Interviewer: The target is a DUF4440 domain-containing protein from Enterobacteriaceae: MSAYFDEVIDAHVVIENWLGRKEGSAAALMARFTHDFTLLTTGGICLDQPKVSDFFQQAGGSRAGLKIAIDSLTELARWHDGAAVLYRETQTLPGQAPTVRWSTVVFRLEGERILWRHLQETWQG

The starting minibinder is: NKESKEEFSARMQKLMEELKEAAKEMRAAGASPAEIERELIKFAKKYTDDGFSEDDIYFAILIIFPL

This is the structural model for those sequences.
Amino acid sequence: MSAYFDEVIDAHVVIENWLGRKEGSAAALMARFTHDFTLLTTGGICLDQPKVSDFFQQAGGSRAGLKIAIDSLTELARWHDGAAVLYRETQTLPGQAPTVRWSTVVFRLEGERILWRHLQETWQG
Amino acid sequence: NKESKEEFSARMQKLMEELKEAAKEMRAAGASPAEIERELIKFAKKYTDDGFSEDDIYFAILIIFPL
């Protein structure tokens, strides 16, 4: 399994813990992202790193009982200091039907650190 | 008069609760996540007349549909 796949999985464990139980910290989460990180959301909204940081700082514990499952990990491309990975994400909240999205992340490799450079997500049809 | 941080936070919390309730109603009616998010964005944009920036509104949507 690629270290990039491990990072997708590990980051979502950290996100689940933070959003679902307020365990961990927003600072530890944001350390996984480059300073020039950009997010294109399922709603077609483009956000920069400071806005994603603001979200995580305020969102701790906001999704009690959240479960995140990652599957369908595919390496789309790899180069000397990065990779693009496709994955599917299922989020479940108590009492609600699961939601499913497809995500493409672009990673930047800095030394041994795998950092999130860009994320684009689309609702599964 | 300039709004305090506490007053703004209370208004933002109320907006988020209204969006969550609207999302709950749409889910109960069988709307897809994509349909719900699209309608919430349309609904929330009406709040720009209430002194929320577009960034404030998109933040509230992200609370409901986090990455």
């Amino acid at each position: 399994m690629s270290a990039y796949f491990d990072e997708v999985i590990d980051a979502h464990v950290v996100i689940e813990n933070w959003l679902g139980r307020k365990e961990g910290s927003a600072a530890a989460l944001m350390a996984r992202f480059t300073h020039d990180f950009t997010l294109l959301t399922t709603g077609g909204i483009c956000l920069d790193q400071p806005k994603v940081s603001d979200f995580f700082q305020q969102a701790g514990g906001s999704r009690a009982g959240l479960k995140i499952a990652i599957d369908s990990l595919t390496e789309l491309a790899r180069w000397h200091d990065g990779a693009a990975v496709l994955y599917r994400e299922t989020q479940t909240l108590p009492g609600q039907a699961p939601t499913v999205r497809w995500s493409t992340v672009v990673f930047r490799l800095e030394g041994e650190r795998i950092l999130w450079r860009h994320l684009q997500e689309t609702w599964q049809g | 008069n300039k709004e305090s941080k506490e007053e703004f936070s209370a208004r933002m919390q109320k907006l988020m609760e209204e969006l969550k309730e609207a999302a709950k109603e749409m889910r109960a009616a069988g709307a897809s996540p994509a349909e719900i998010e699209r309608e919430l964005i349309k609904f929330a944009k009406k709040y720009t007349d209430d002194g929320f920036s577009e960034d404030d509104i998109y933040f509230a949507i992200l609370i409901i549909f986090p990455l």

Where do they meet?

Designer: The binder's second and third helices and its tail cover a site that includes the target's helical F55 and F56, strand residues L39, I45 and W123, and loop residues T42 and R63. All structures and outcomes here are computed, with no experimental measurement behind them.

Interviewer: What do I41M, L62I and I64V do to the binder?

Designer: They are computed to be unfavorable. In helix 2, M41 touches target I45 instead of G43. In helix 3, I62 and V64 preserve their contacts with target F55 and R63. Binder E37 loses its packing against target W123, which may contribute.

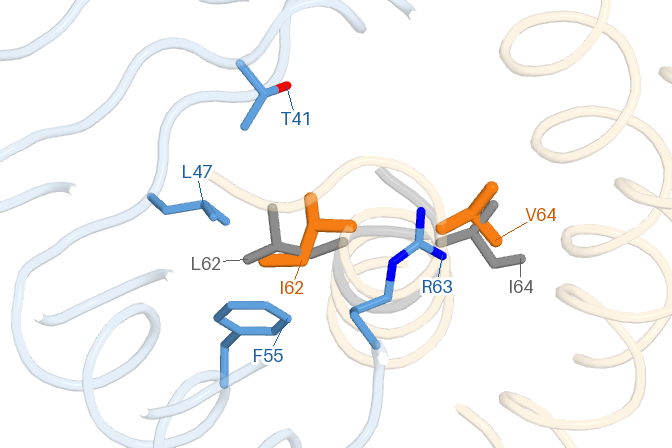
L62I and I64V near target F55 and R63, with old side chains gray, new ones orange and target residues blue. Each close-up shows one of several predicted models, with close polar atoms joined by dashes; the text follows the consensus of the predictions, so the two can differ.

Interviewer: And F59Y with F65K?

Designer: This variant is expected to be a much weaker binder, with no reliable placement on the target. The original helix 3 rings rest on target F55 and Q58, and on W123, respectively. Adding a hydroxyl and a charge may spoil that packing.

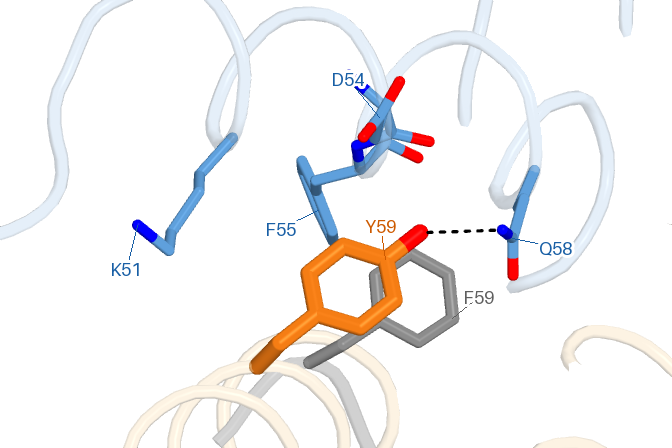
F59Y with target K51, D54, F55 and Q58.

Interviewer: How about P33Y and I41Y in helix 2?

Designer: They are predicted to destabilize the complex severely, leaving its arrangement uncertain. Binder P33 lay against target T99 and W123, and I41 against G43. Tyrosines may be too bulky there.

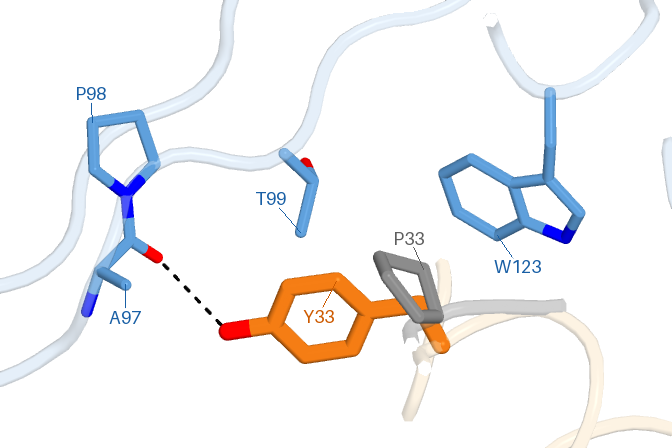
P33Y with target P98, T99 and W123.

Interviewer: What about I41V with I64T?

Designer: A weaker binder is expected. The shorter V41 no longer reaches target G43, and binder L67 loses target F55. T64 retains the hydrogen bond to target R63, which uses the binder's backbone.

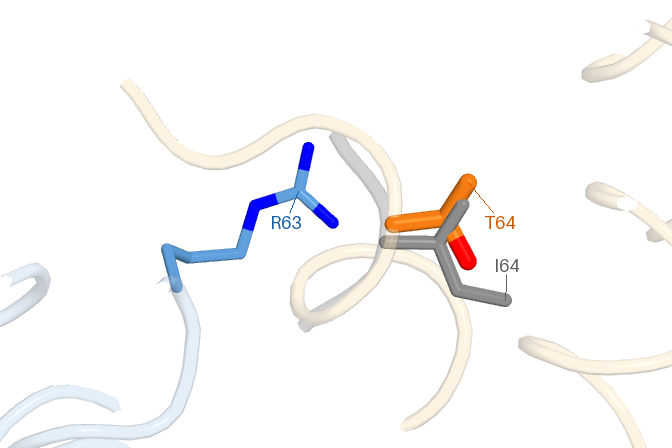
I64T with target R63.

Interviewer: What happens with Y58D, P66A and L67F?

Designer: The combination is computed to be strongly favorable and becomes the current lead. At the tail, L67 touched target L39, F55, F56 and L119. F67 adds I15, F33, F37 and V52, while its backbone bonds to E121 as well as Q91. The larger ring probably fills this hydrophobic pocket better.

A66 gives up proline's contact with target L19 and backbone bonds to Q91 and R101, but keeps F55 and bonds to R63. In helix 3, D58 touches target I45 as tyrosine did. No change is isolated, so the credit is shared.

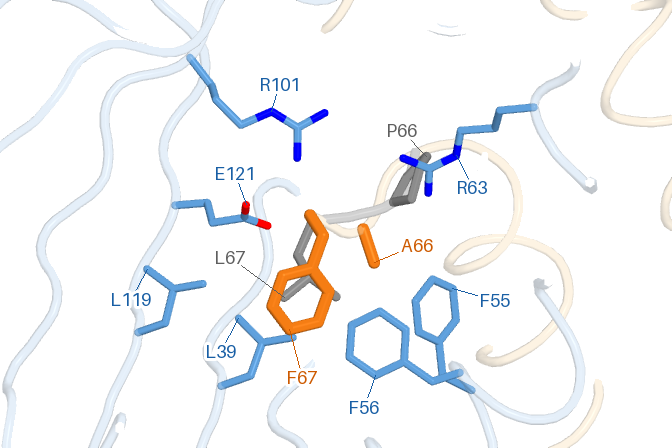
L67F and P66A with target L39, F55, F56, R63 and L119.

Interviewer: From there, P33D and A66Q?

Designer: They are computed to be highly unfavorable. D33 keeps proline's partners, but Q66 trades target F55 for T41, and binder residues 62, 63 and 66 lose their backbone bonds to target R63. Glutamine's length may displace the tail.

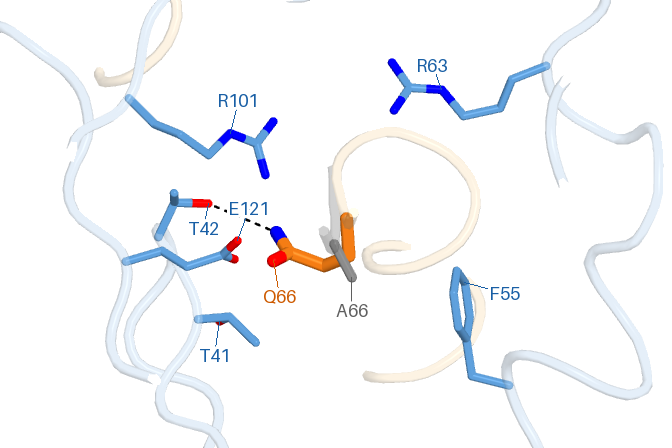
A66Q with target T41, F55 and R63.

Interviewer: And I61Y with L62I in helix 3?

Designer: The pair is predicted to destabilize the complex. Y61 still touches target I45. I62 keeps target L47 and F55 and adds I45, but loses its backbone bond to R63. Branching near the backbone may fit poorly, as both L62I variants fall behind.

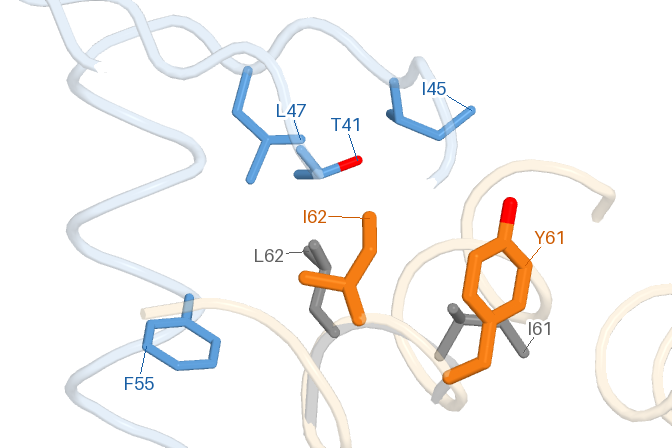
L62I and I61Y with target I45, L47 and F55.

Interviewer: What of E37D, D58Y and F67D?

Designer: Expect a far weaker binder, with no dependable pose predicted. Binder E37 hydrogen-bonded to target T42, W123 and the G43 backbone, which a shorter aspartate may not reach. Y58 restores the starting residue, while D67 offers a charge to a hydrophobic pocket, probably at considerable cost.

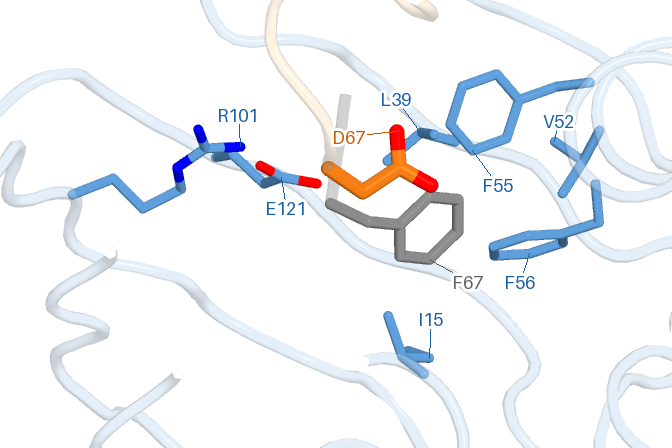
F67D with target I15, L39, F55 and F56.

Interviewer: K5P and I61M?

Designer: They are computed to be about neutral, and the current lead stays. P5 in helix 1 only grazes target Q58. M61 loses target I45, and binder K20 loses a bond to the target's S62 backbone, so neither contact seems essential.

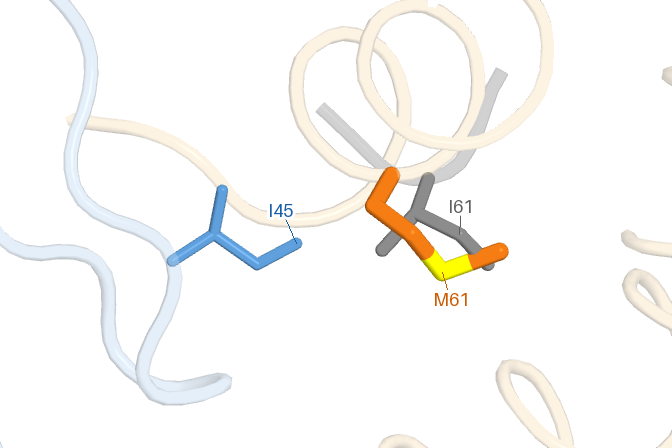
I61M with target I45.

Interviewer: How do K20T, I64D and F67H fare?

Designer: They are predicted to destabilize the complex greatly. T20 drops the bond to target S62, while D64 gains a backbone bond to target R63 and three neighboring binder residues lose theirs. H67 bonds to target Q91 and E121 but loses all of phenylalanine's packing. Polar contacts apparently cannot replace that burial.

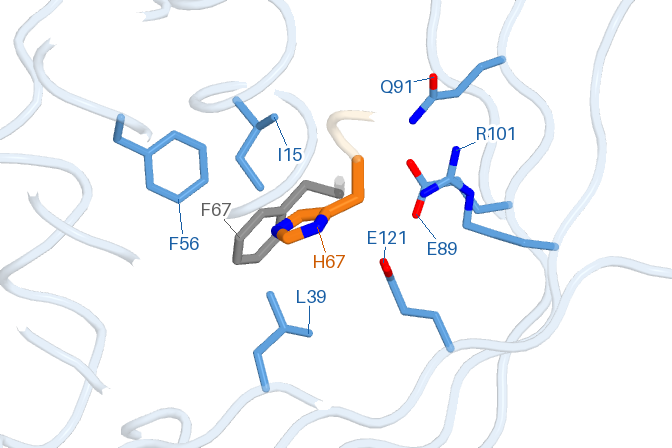
F67H with target L39, F56, Q91 and E121.

Interviewer: And I41G, I63Y and A66Q?

Designer: This variant is expected to be a much weaker binder. G41 gives up a marginal contact with target G43, and Y63 keeps target A59 but loses F55. Q66 again leaves target F55 for T41, now also hydrogen-bonding to T42. Both A66Q variants do badly, suggesting a small residue suits that position.

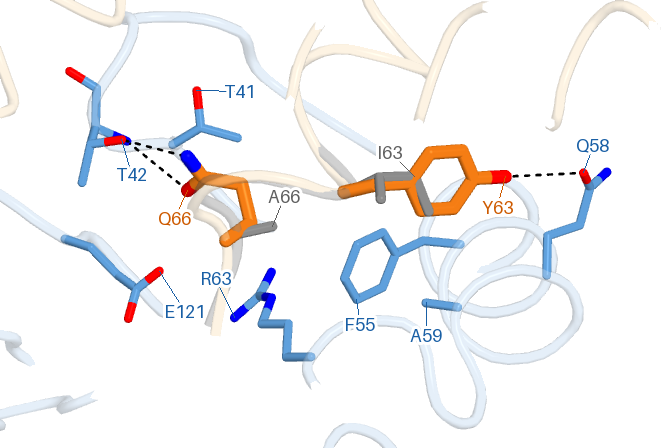
A66Q and I63Y with target T41, T42, F55 and A59.

Interviewer: What about K20L, E37K and F65L?

Designer: They are computed to be very unfavorable, and no trustworthy pose emerges. L20 lacks the amine that bonded to target S62. K37 cannot accept hydrogen bonds as glutamate did, and L65 removes the ring beside target W123. Either of the last two could be responsible.

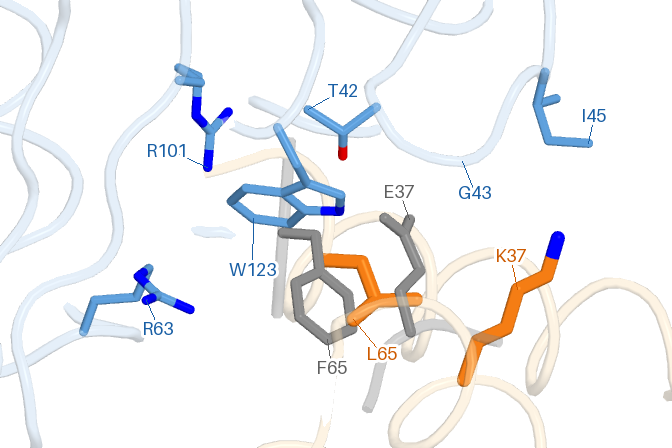
F65L and E37K with target T42, G43 and W123.

Interviewer: R27M with I64D?

Designer: The complex is predicted to be about as stable, so neither is kept. In helix 1, M27 exchanges a bond to the target's P98 backbone for packing against Q96. D64, like isoleucine, just brushes target R63. That tolerance suggests I64D was not the main problem alongside F67H.

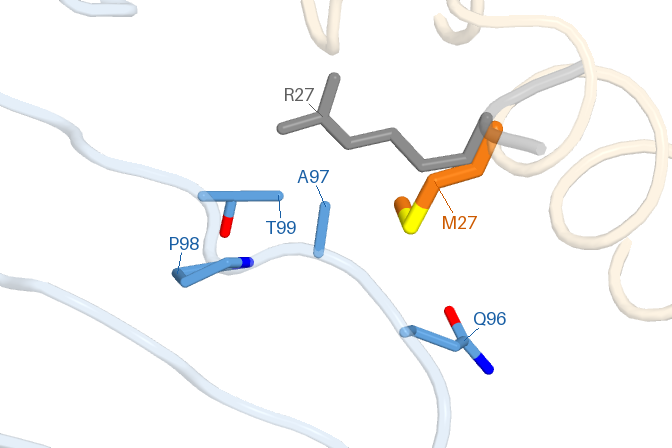
R27M with target Q96 and P98.

Interviewer: And A34L with F65H?

Designer: A substantially weaker binder is expected. Both positions still touch target W123, and H65 keeps the backbone bond to R101, so their own contacts don't explain it. Elsewhere, binder D55 loses its salt bridge to target K51, and binder I61 and I63 lose target I45 and F55, perhaps because helix 3 shifts.

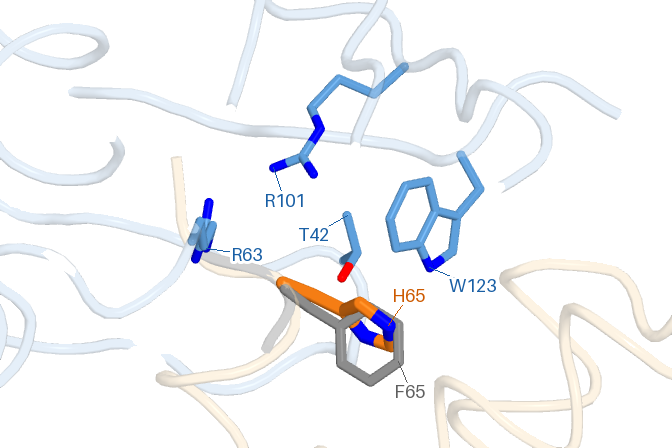
F65H with target R101 and W123.

Interviewer: What do R27P, I41M and D58A do?

Designer: They are computed to be unfavorable. P27 loses the bond to target P98, A58 loses target I45, and M41 only skims G43 and I45. The salt bridge to target K51 also disappears. Proline may additionally strain helix 1.

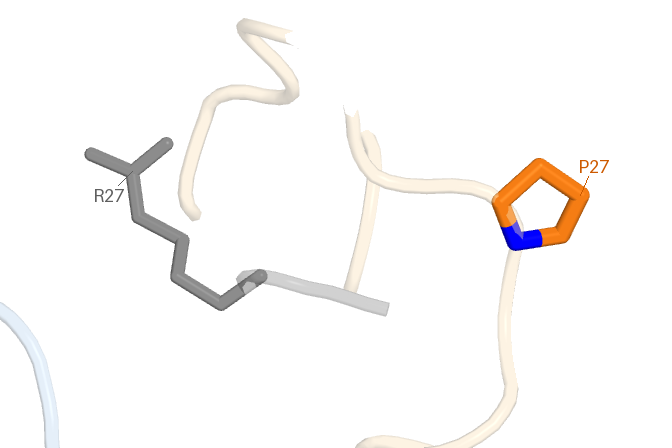
R27P, with the old binder overlaid on the new pose and no target residue near enough to draw.

Interviewer: How about K5P with F59M?

Designer: This pair is predicted to stabilize the complex and becomes the current lead. Binder F59 touched only target F55, whereas M59 lies along D54, F55 and Q58, although binder I63 loses some packing. P5 makes no lasting contact and appeared in a neutral variant, so methionine's flexible fit is the likelier explanation.

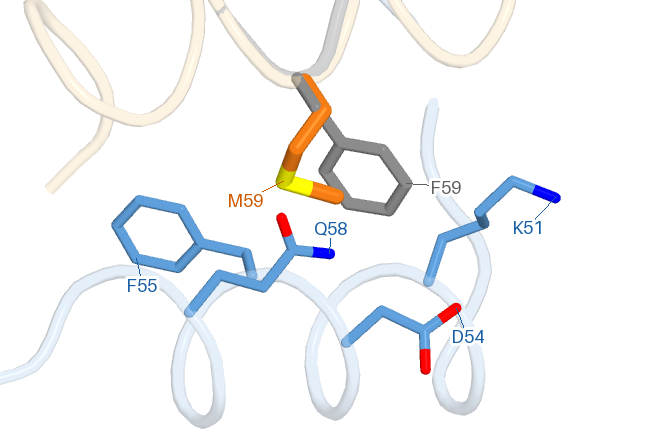
F59M with target D54, F55 and Q58.

Interviewer: E39R and F43I in helix 2?

Designer: They are computed to be roughly neutral and are not carried forward. Neither position has a steady target contact before or after.

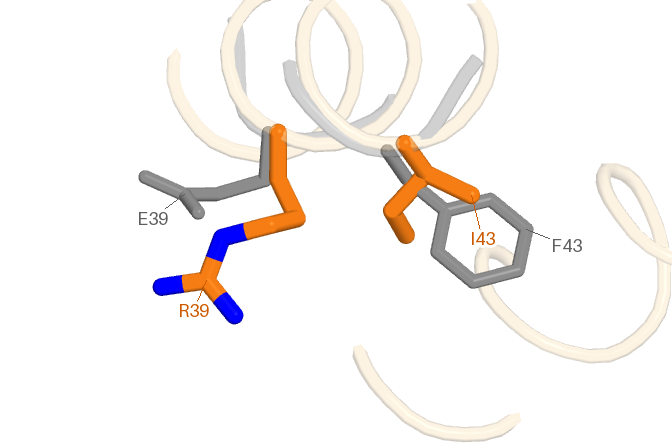
E39R and F43I, with no target residue near enough to draw.

Interviewer: And E6T with E7V?

Designer: An equally strong binder is expected, near enough, so the current lead stands. These helix 1 positions stay off the interface with or without their negative charges.

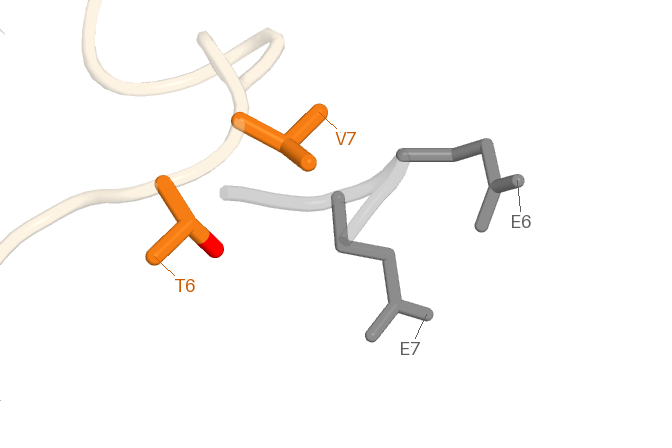
E6T and E7V, with the old binder overlaid on the new pose and no target residue near enough to draw.

Interviewer: Which design is best overall?

Designer: The one carrying K5P, Y58D, F59M, P66A and L67F. It has a confidently modelled interface and is expected to be a much stronger binder than the start.

Its sequence is: NKESPEEFSARMQKLMEELKEAAKEMRAAGASPAEIERELIKFAKKYTDDGFSEDDIDMAILIIFAF

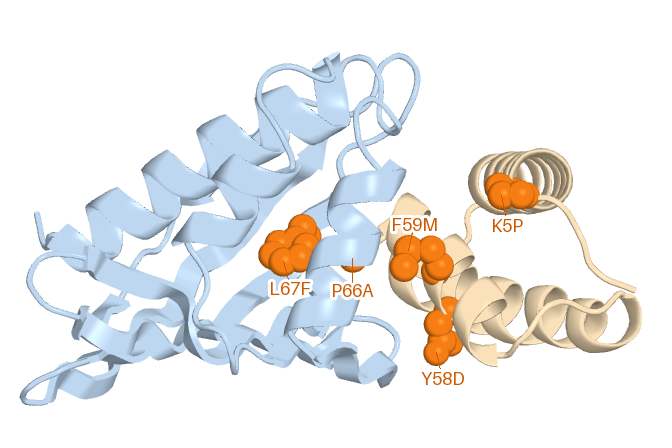
The final complex, with the target pale blue, the binder pale orange and side chains that differ from the start as orange spheres.

Interviewer: So what does this target want from a binder?

Designer: The predictions favor a large hydrophobic ring at binder position 67, filling the pocket around target L39, F55, F56 and L119, with a small alanine before it. In helix 3, they favor flexible methionine at 59 and leucine at 62 against target F55, and phenylalanine at 65 against W123. In helix 2, they favor compact residues at 33 and 34, isoleucine at 41, and glutamate at 37 to hydrogen-bond with target T42 and W123. Backbone bonds to target R63, Q91, R101 and E121 help hold the binder's end.

They argue against polar or charged residues at 65 and 67, glutamine at 66, and shortening or reversing the charge of E37. Binder positions 6, 7, 39 and 43 appear tolerant. Because the changes came in groups, each single-residue preference remains an inference.